A tyrosine on a strand was the only aromatic residue at this site on an RNA-binding protein from Eubacteriales. Around it lay short hydrophobic side chains, scattered charges and loops with accessible backbone. The binder was a nanobody, numbered sequentially along its chain, as was the target. All structures and binding effects described here were predicted by computation, and none was measured.

Target sequence: MASVQPYEIVLSLAGHDKGNLFCVIGAEGDFLLLADGKERKLDAPKRKRMKHVRGVGTSAHPAIARLQRGEPVTDRALRQALAAFRVSDPDRRRQSSCRKKI

Starting nanobody: QVQLQESGGGLVQAGGSLRLSCAASGTPIRWIAMGWYRQAPGKQREWVAGISYRGNPYYADFVKGRFTISRDNAKNTVFLQMNSLKPEDTAVYYCNRGGAWDPNSKGPWGKGTQVTVSS

Computed backbone of the complex, before any changes:
């Protein structure tokens, strides 16, 4: 069962890119099309099976919003969005569903 | 491997209308945002309109309500209805998924469809 949404941020669970973050920019059958603006650029995304990734959240970064609108986005802007996402505490998002925000 | 085929262009007088189509093959478009772009001679390719995977439309400021983007996921096709056309709309129109598109990108771009608006 695929729980990953378009333009969600995912974590690679397998292969030599294990631990890397990507943005979902498409899907083909059981495969996702993934880009990080560095190793896998927007015009040459990686195909990876859905079972080999885990959704780790959505990003409000302007670059992701532009992707969702069908606007042009540079690989640099995507790298900046993923860097900003990684700096935000993923454990805080999971823990925030169980914690009050002060 | 996605292939894109634009159609519906032509010669039209100022104030006229055209409806462009973009048939995609090789990849379902229902999961991705799509966009229309245009390129006039001597200019860089520029974004015209986008449509989210949920069907929400977005437009460049110069469109000013004259164009309408839509999608038909069952036909794997995106449309651009262009009304009140002006001579400055003259360009080759391309569709593609949203993302990084520099002038030197080799693909995936279709051949485009020429729109020529005479005064």
């Amino acid at each position: 069962m695929a729980s990953v949404q378009p333009y969600e941020i995912v974590l690679s669970l397998a292969g030599h890119d294990k631990g890397n973050l990507f943005c979902v920019i498409g899907a083909e059958g059981d495969f996702l099309l993934l880009a990080d603006g560095k190793e896998r650029k927007l015009d040459a995304p990686k195909r990876k099976r859905m079972k080999h990734v885990r959704g780790v959240g959505t990003s409000a970064h302007p670059a992701i919003a532009r992707l969702q609108r069908g606007e042009p986005v540079t690989d640099r802007a995507l790298r900046q969005a993923l860097a900003a996402f990684r700096v935000s505490d993923p454990d805080r998002r999971r823990q925030s569903s169980c914690r009050k925000k002060i | 491997q996605v292939q894109l085929q634009e159609s519906g262009g032509g010669l039209v007088q100022a104030g006229g209308s055209l409806r462009l189509s973009c048939a995609a093959s090789g990849t379902p478009i229902r999961w991705i945002a799509m966009g229309w772009y245009r390129q006039a001679p001597g200019k860089q390719r520029e974004w015209v309109a986008g449509i989210s995977y949920r069907g929400n439309p977005y437009y460049a400021d110069f469109v000013k309500g004259r164009f309408t983007i839509s999608r038909d996921n069952a036909k794997n096709t995106v449309f651009l209805q262009m009304n009140s056309l002006k001579p400055e709309d003259t360009a080759v129109y391309y569709c593609n998924r949203g993302g990084a598109w520099d002038p030197n990108s080799k693909g995936p771009w279709g051949k485009g469809t020429q729109v020529t608006v005479s005064s």

In the starting model, CDR1 lay against target P6, Y7 and A27, and CDR2 met target P6 and R69. The binder's framework residues Y37 and W47 rested on the target loop from G70 to P72, while CDR3 hydrogen-bonded to the backbone of target L42, E71 and V73. Swaps below always refer to the binder.

With A33Y in CDR1, the modelled interface deteriorated sharply. The alanine had fitted against target Y7 and Q68, its backbone hydrogen-bonding to Y7. The variant could not be placed reliably, suggesting too little room for a ring.

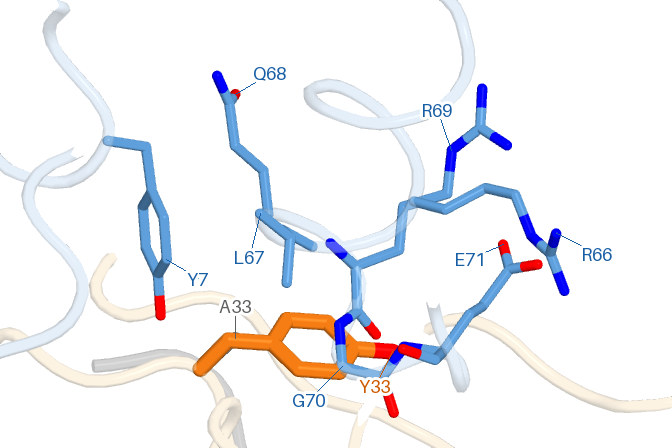
A33Y laid onto the earlier design's pose near target Y7, Q68 and G70, with the old side chain gray, the new one orange and target residues blue. The close-ups each come from a single predicted structure, whose polar contacts are dashed; the description keeps to bonds found in a majority of the models.

G98L, in CDR3, came out far behind in the prediction. The glycine had only grazed target L67, G70 and E71, and leucine left the binding geometry uncertain. A side chain here may have crowded the target or restricted a bend that glycine allowed.

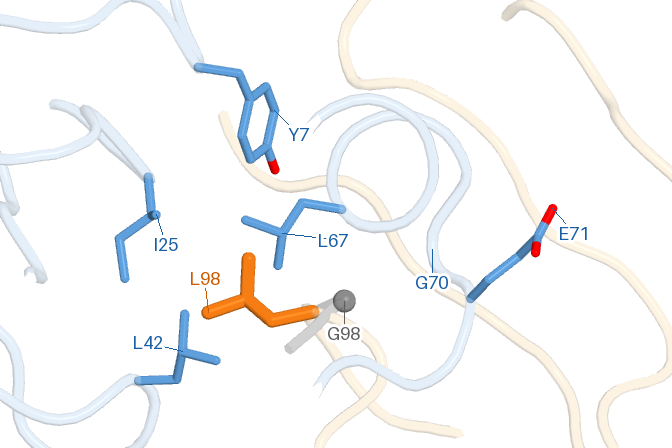
G98L with target L67, G70 and E71.

The CDR1 swap I29P was predicted to be beneficial. Isoleucine had made no lasting contact, whereas proline settled against target E28 and L33. Neighboring binder R30 now lay on target A27, pairing backbones with it, and hydrogen-bonded to the backbone of target G29. In CDR3, G99 lost its bond to target V73 and A100 left target L42. Proline restricts backbone rotation and may have held CDR1 in a shape suited to the target strand. This variant became the working design.

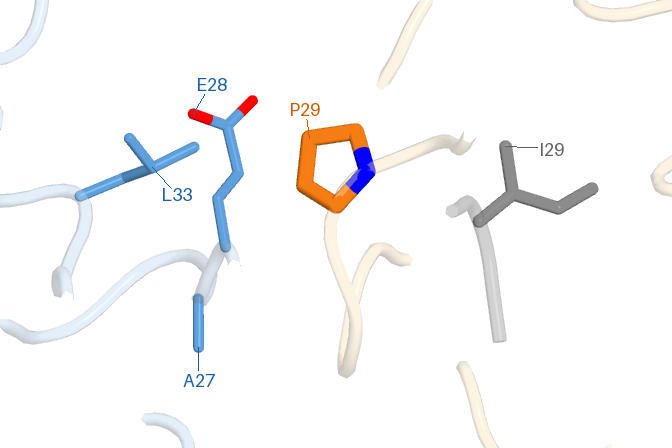
I29P with target A27, E28 and L33, the old binder laid onto the new pose.

R30Y and Y58R together were predicted to be strongly deleterious. They replaced the CDR1 arginine at target A27 and G29 and the CDR2 ring lying on target R69. No dependable pose emerged, and the loss could not be assigned to either swap.

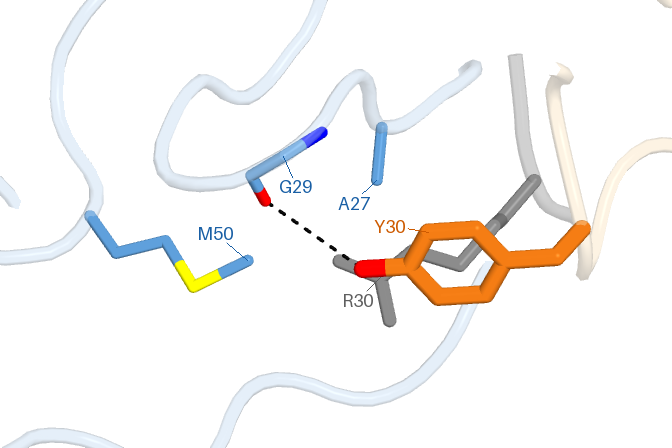
R30Y with target A27, G29 and M50.

For W101I in CDR3, the prediction was essentially unchanged. Tryptophan had rested on target P72, while isoleucine merely brushed target V73. The ring's contact apparently added little in this setting, and the working design kept W101.

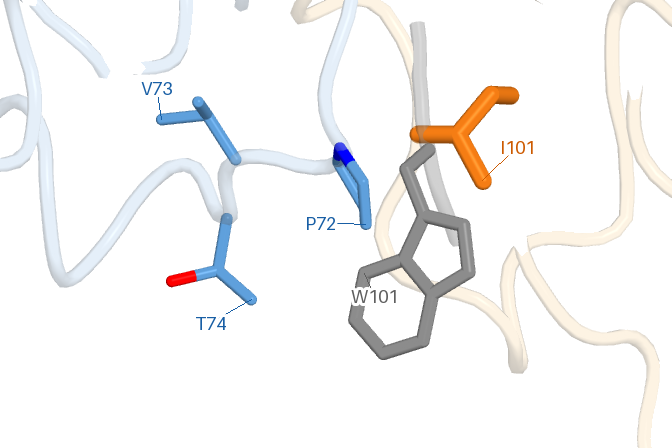
W101I with target P72, V73 and T74.

S52A, in CDR2, came out behind in the prediction. Serine and alanine both made only glancing contact with target Q68, so the contacts did not explain the result. The hydroxyl may have helped shape the binder's own loop.

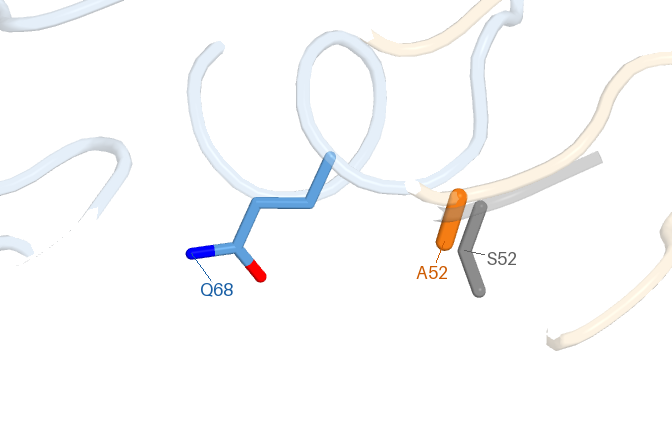
S52A with target Q68.

Under R30L, the modelled interface deteriorated markedly. Leucine preserved the backbone pairing with target A27 but lost the packing against it and the bond to the backbone of target G29. Arginine's long, hydrogen-donating side chain seemed to supply something a branched hydrocarbon could not.

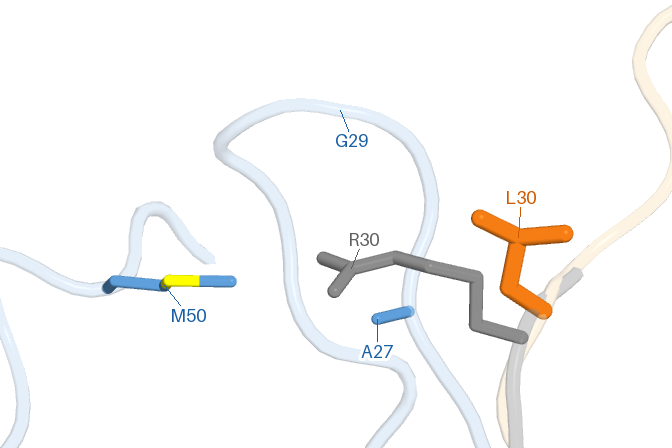
R30L with target A27, G29 and M50.

A33Q was predicted to be highly deleterious. Glutamine lay against target Y7 and G70 and hydrogen-bonded to Y7 and the backbone of target Q68, but the bond from the binder's own backbone to Y7 disappeared. As with tyrosine, a larger side chain probably disturbed the close approach that alanine permitted.

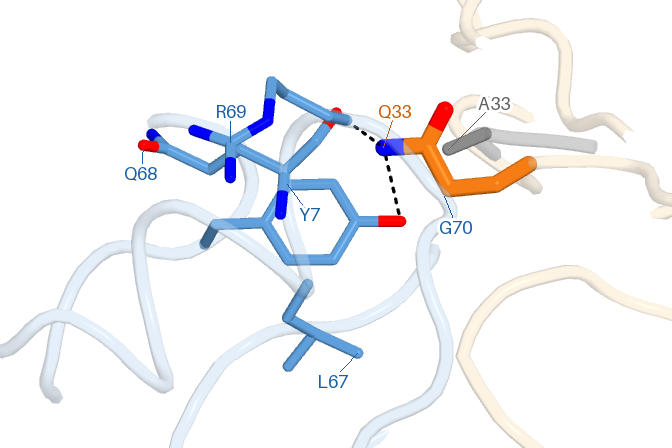
A33Q with target Y7, Q68 and G70.

The pair R30M and R97V fell far behind in the prediction. Methionine kept the packing and backbone pairing at target A27, but not the bond to target G29. In CDR3, valine gave up arginine's bond to the backbone of target L42 and its packing on target P45. Target D43 also exchanged binder S105 for the backbone of binder G107 as a partner. Both swaps removed donors suited to backbone carbonyls, and either could have been costly.

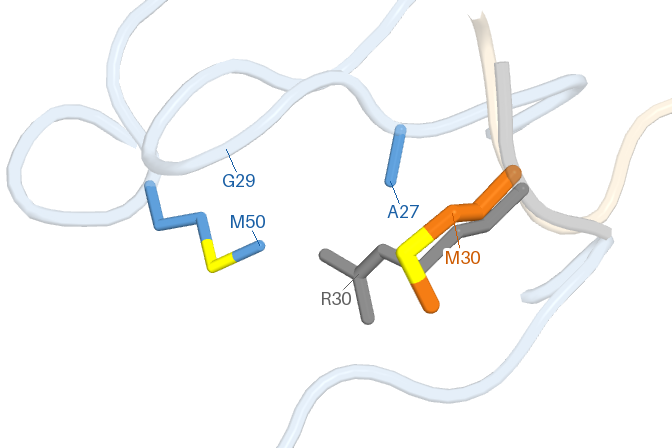
R30M with target A27, G29 and M50.

When I51K was combined with S105A, the modelled interface deteriorated severely. The CDR2 isoleucine had scarcely reached target R69, and the CDR3 serine had hydrogen-bonded to target D43. The variant had no trustworthy pose. A lysine near a positive target residue and the loss of a hydroxyl beside a carboxylate were both plausible causes.

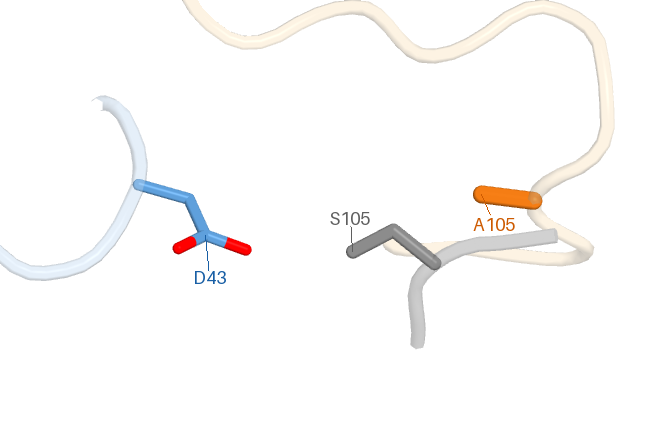
S105A with target D43.

Y58T with K106R came out ahead in the prediction. Threonine retained tyrosine's contact with target R69 and added packing and a hydrogen bond to target E71, a good match for a short hydroxyl side chain. In CDR3, lysine had lacked a stable contact, while arginine bonded to target D43 through its backbone. Their separate contributions were unknown, and both were carried into the working design.

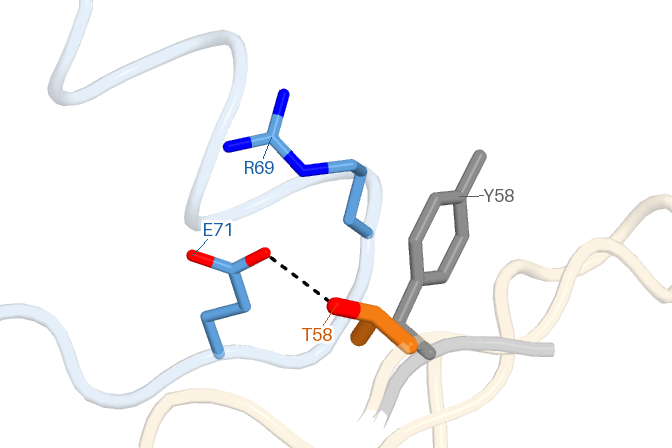
Y58T with target R69 and E71.

The CDR2 swap Y53Q was predicted to be strongly deleterious. Tyrosine had covered target P6 and Y7, whereas glutamine only skimmed P6 and target Q68. A flexible amide was probably a poor substitute for a flat face against proline and aromatic rings.

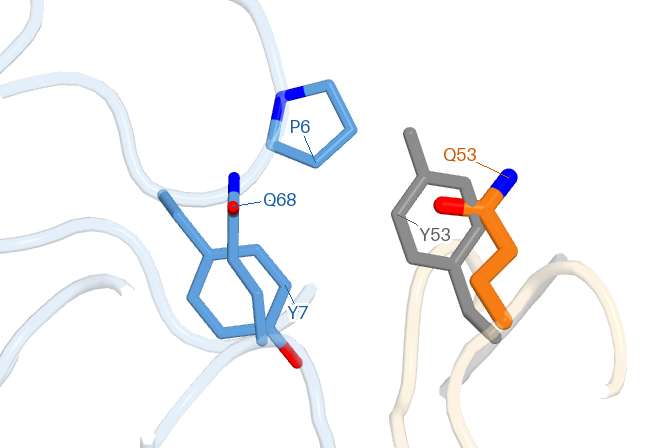
Y53Q with target P6, Y7 and Q68.

S52Q also finished far behind in the prediction. Serine had sat at the fringe of target Q68 and R69, and glutamine yielded no reliable placement. Together with the alanine variant, this suggested that the position needed both small size and polarity.

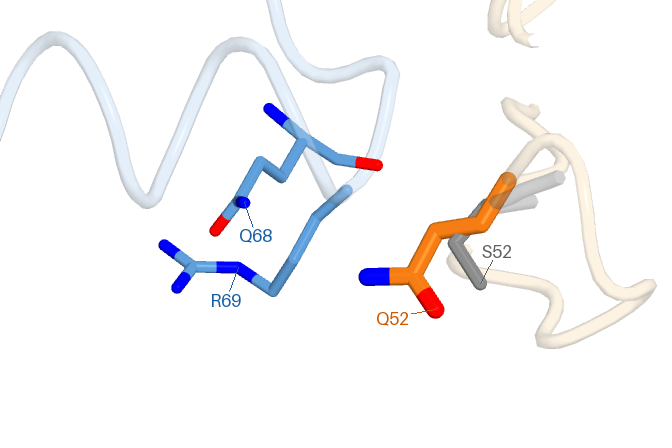
S52Q with target Q68 and R69.

Reverting two positions, with P29I and R106K, made the modelled interface deteriorate greatly. Isoleucine lost proline's contacts with target E28 and L33. Binder R30 came away from target A27, and binder W31 lost its backbone bond to target Y7, although binder T27 gained a bond to the backbone of target A27. Lysine kept the backbone bond to target D43, so that bond did not require arginine. The damage appeared to center on CDR1, consistent with the earlier isolated proline swap.

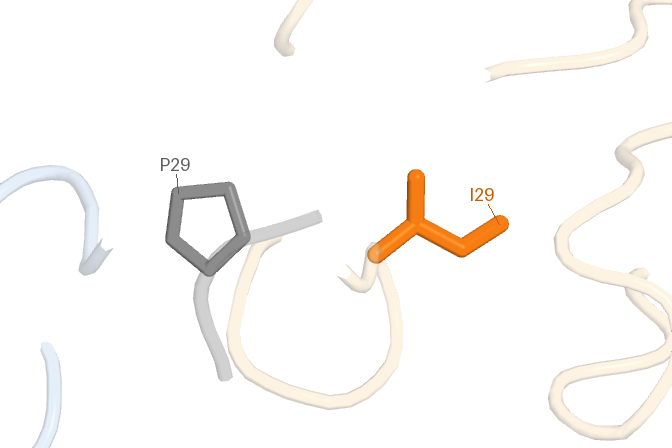
P29I, the old binder laid onto the new pose, with no target residue close enough to be drawn.

T58R plus G107D was predicted to be very deleterious. Arginine still packed against target R69 and E71 and formed a salt bridge with E71, but it brought positive charge close to R69. Aspartate, like the CDR3 glycine it replaced, made only marginal contact with target D43, though it put another acid nearby. Repulsion at either place might have outweighed the salt bridge.

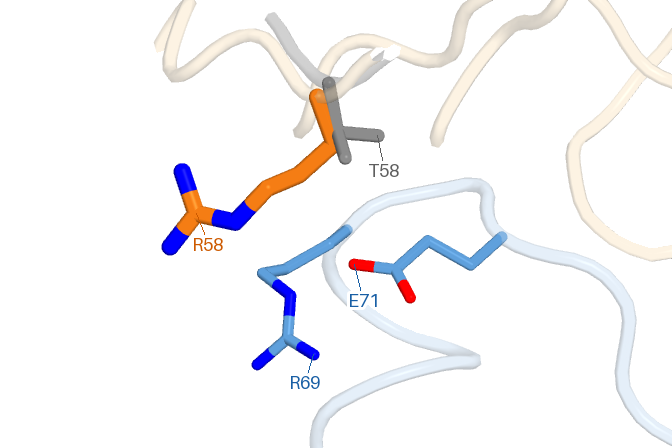
T58R with target R69 and E71.

W31L, in CDR1, trailed far behind in the prediction. Tryptophan had spanned target P6, V24, G26 and A27 while its backbone bonded to target Y7. Leucine kept only the contact with P6. Hydrophobicity alone seemed insufficient on a patch whose small residues left room for a broad ring.

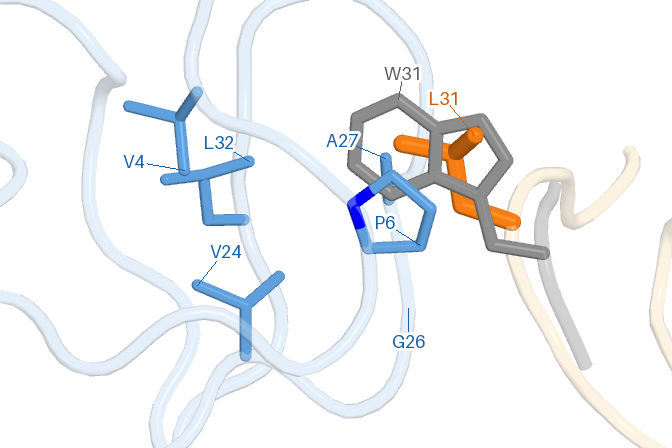
W31L with target P6, V24, G26 and A27.

Together, R97K and G99T in CDR3 were predicted to be neutral. Arginine's bond to the backbone of target L42 gave way to a lysine bond to the backbone of target D43. Threonine, replacing a loosely engaged glycine, packed on L42 and bonded to its backbone, while binder S105 lost its bond to D43. These gains and losses may have cancelled, and neither swap was kept.

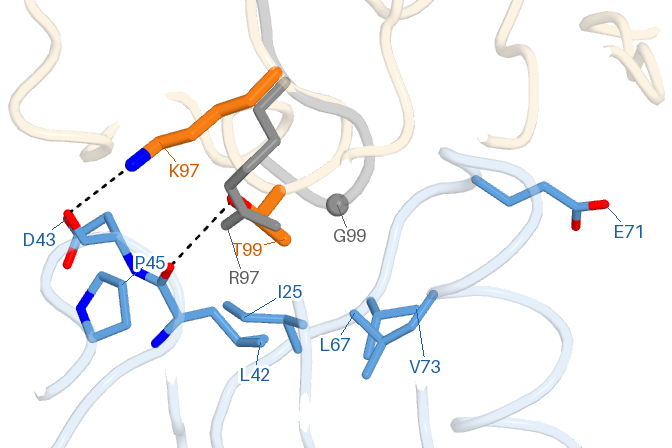
G99T and R97K with target L42, D43 and P45.

With A100L, the modelled interface improved. The CDR3 alanine by then had no persistent contact, whereas leucine lay against target D43. Next to it, binder W101 gained packing on target V73 and a hydrogen bond to target D75. Since leucine cannot complement an acid's charge, the benefit probably came from filling space and repositioning the tryptophan. The swap was retained.

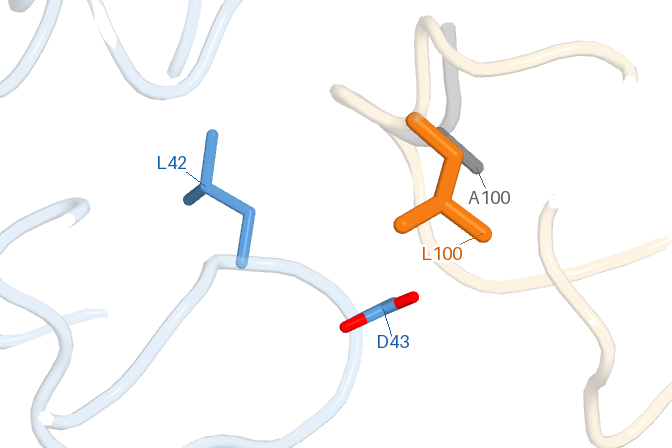
A100L with target L42 and D43.

This variant was the best overall. Carrying I29P, Y58T, A100L and K106R, it came out far ahead of the starting nanobody in the prediction, with a confidently modelled interface.

Final nanobody: QVQLQESGGGLVQAGGSLRLSCAASGTPPRWIAMGWYRQAPGKQREWVAGISYRGNPTYADFVKGRFTISRDNAKNTVFLQMNSLKPEDTAVYYCNRGGLWDPNSRGPWGKGTQVTVSS

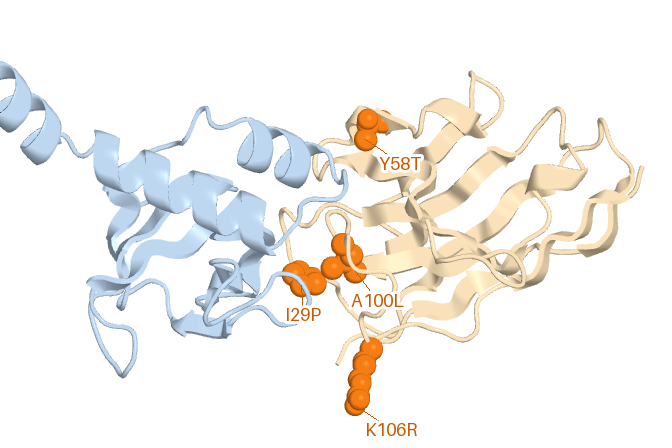
The whole final complex, with the target pale blue, the binder pale orange and side chains that differ from the start as orange spheres.

For this target, the predictions favored a closely fitted CDR1: a rigid proline at binder position 29 against target E28 and L33, arginine at 30 reaching the backbone of target G29, a broad tryptophan at 31 across target P6 and V24 to A27, and a small alanine at 33 beside target Y7. In CDR2, they favored serine at 52, an aromatic ring at 53 over target P6 and Y7 and, on the evidence of paired swaps, threonine at 58 next to target E71. Framework W47 lay along target G70 to P72 in the best model, though it was never varied.

In CDR3, the predictions favored glycine at 98 and leucine at 100. The best model also directed donors at 97 and 105 toward target L42 and D43, paired the backbone of binder G99 with target G70 and V73, and placed binder W101 by target V73 to D75, although replacing that ring had earlier been neutral. The predictions argued against extra bulk at binder positions 33, 52 and 98, smaller side chains at 31 and 53, a purely hydrophobic residue at 30 and, less certainly, added positive charge near target R69.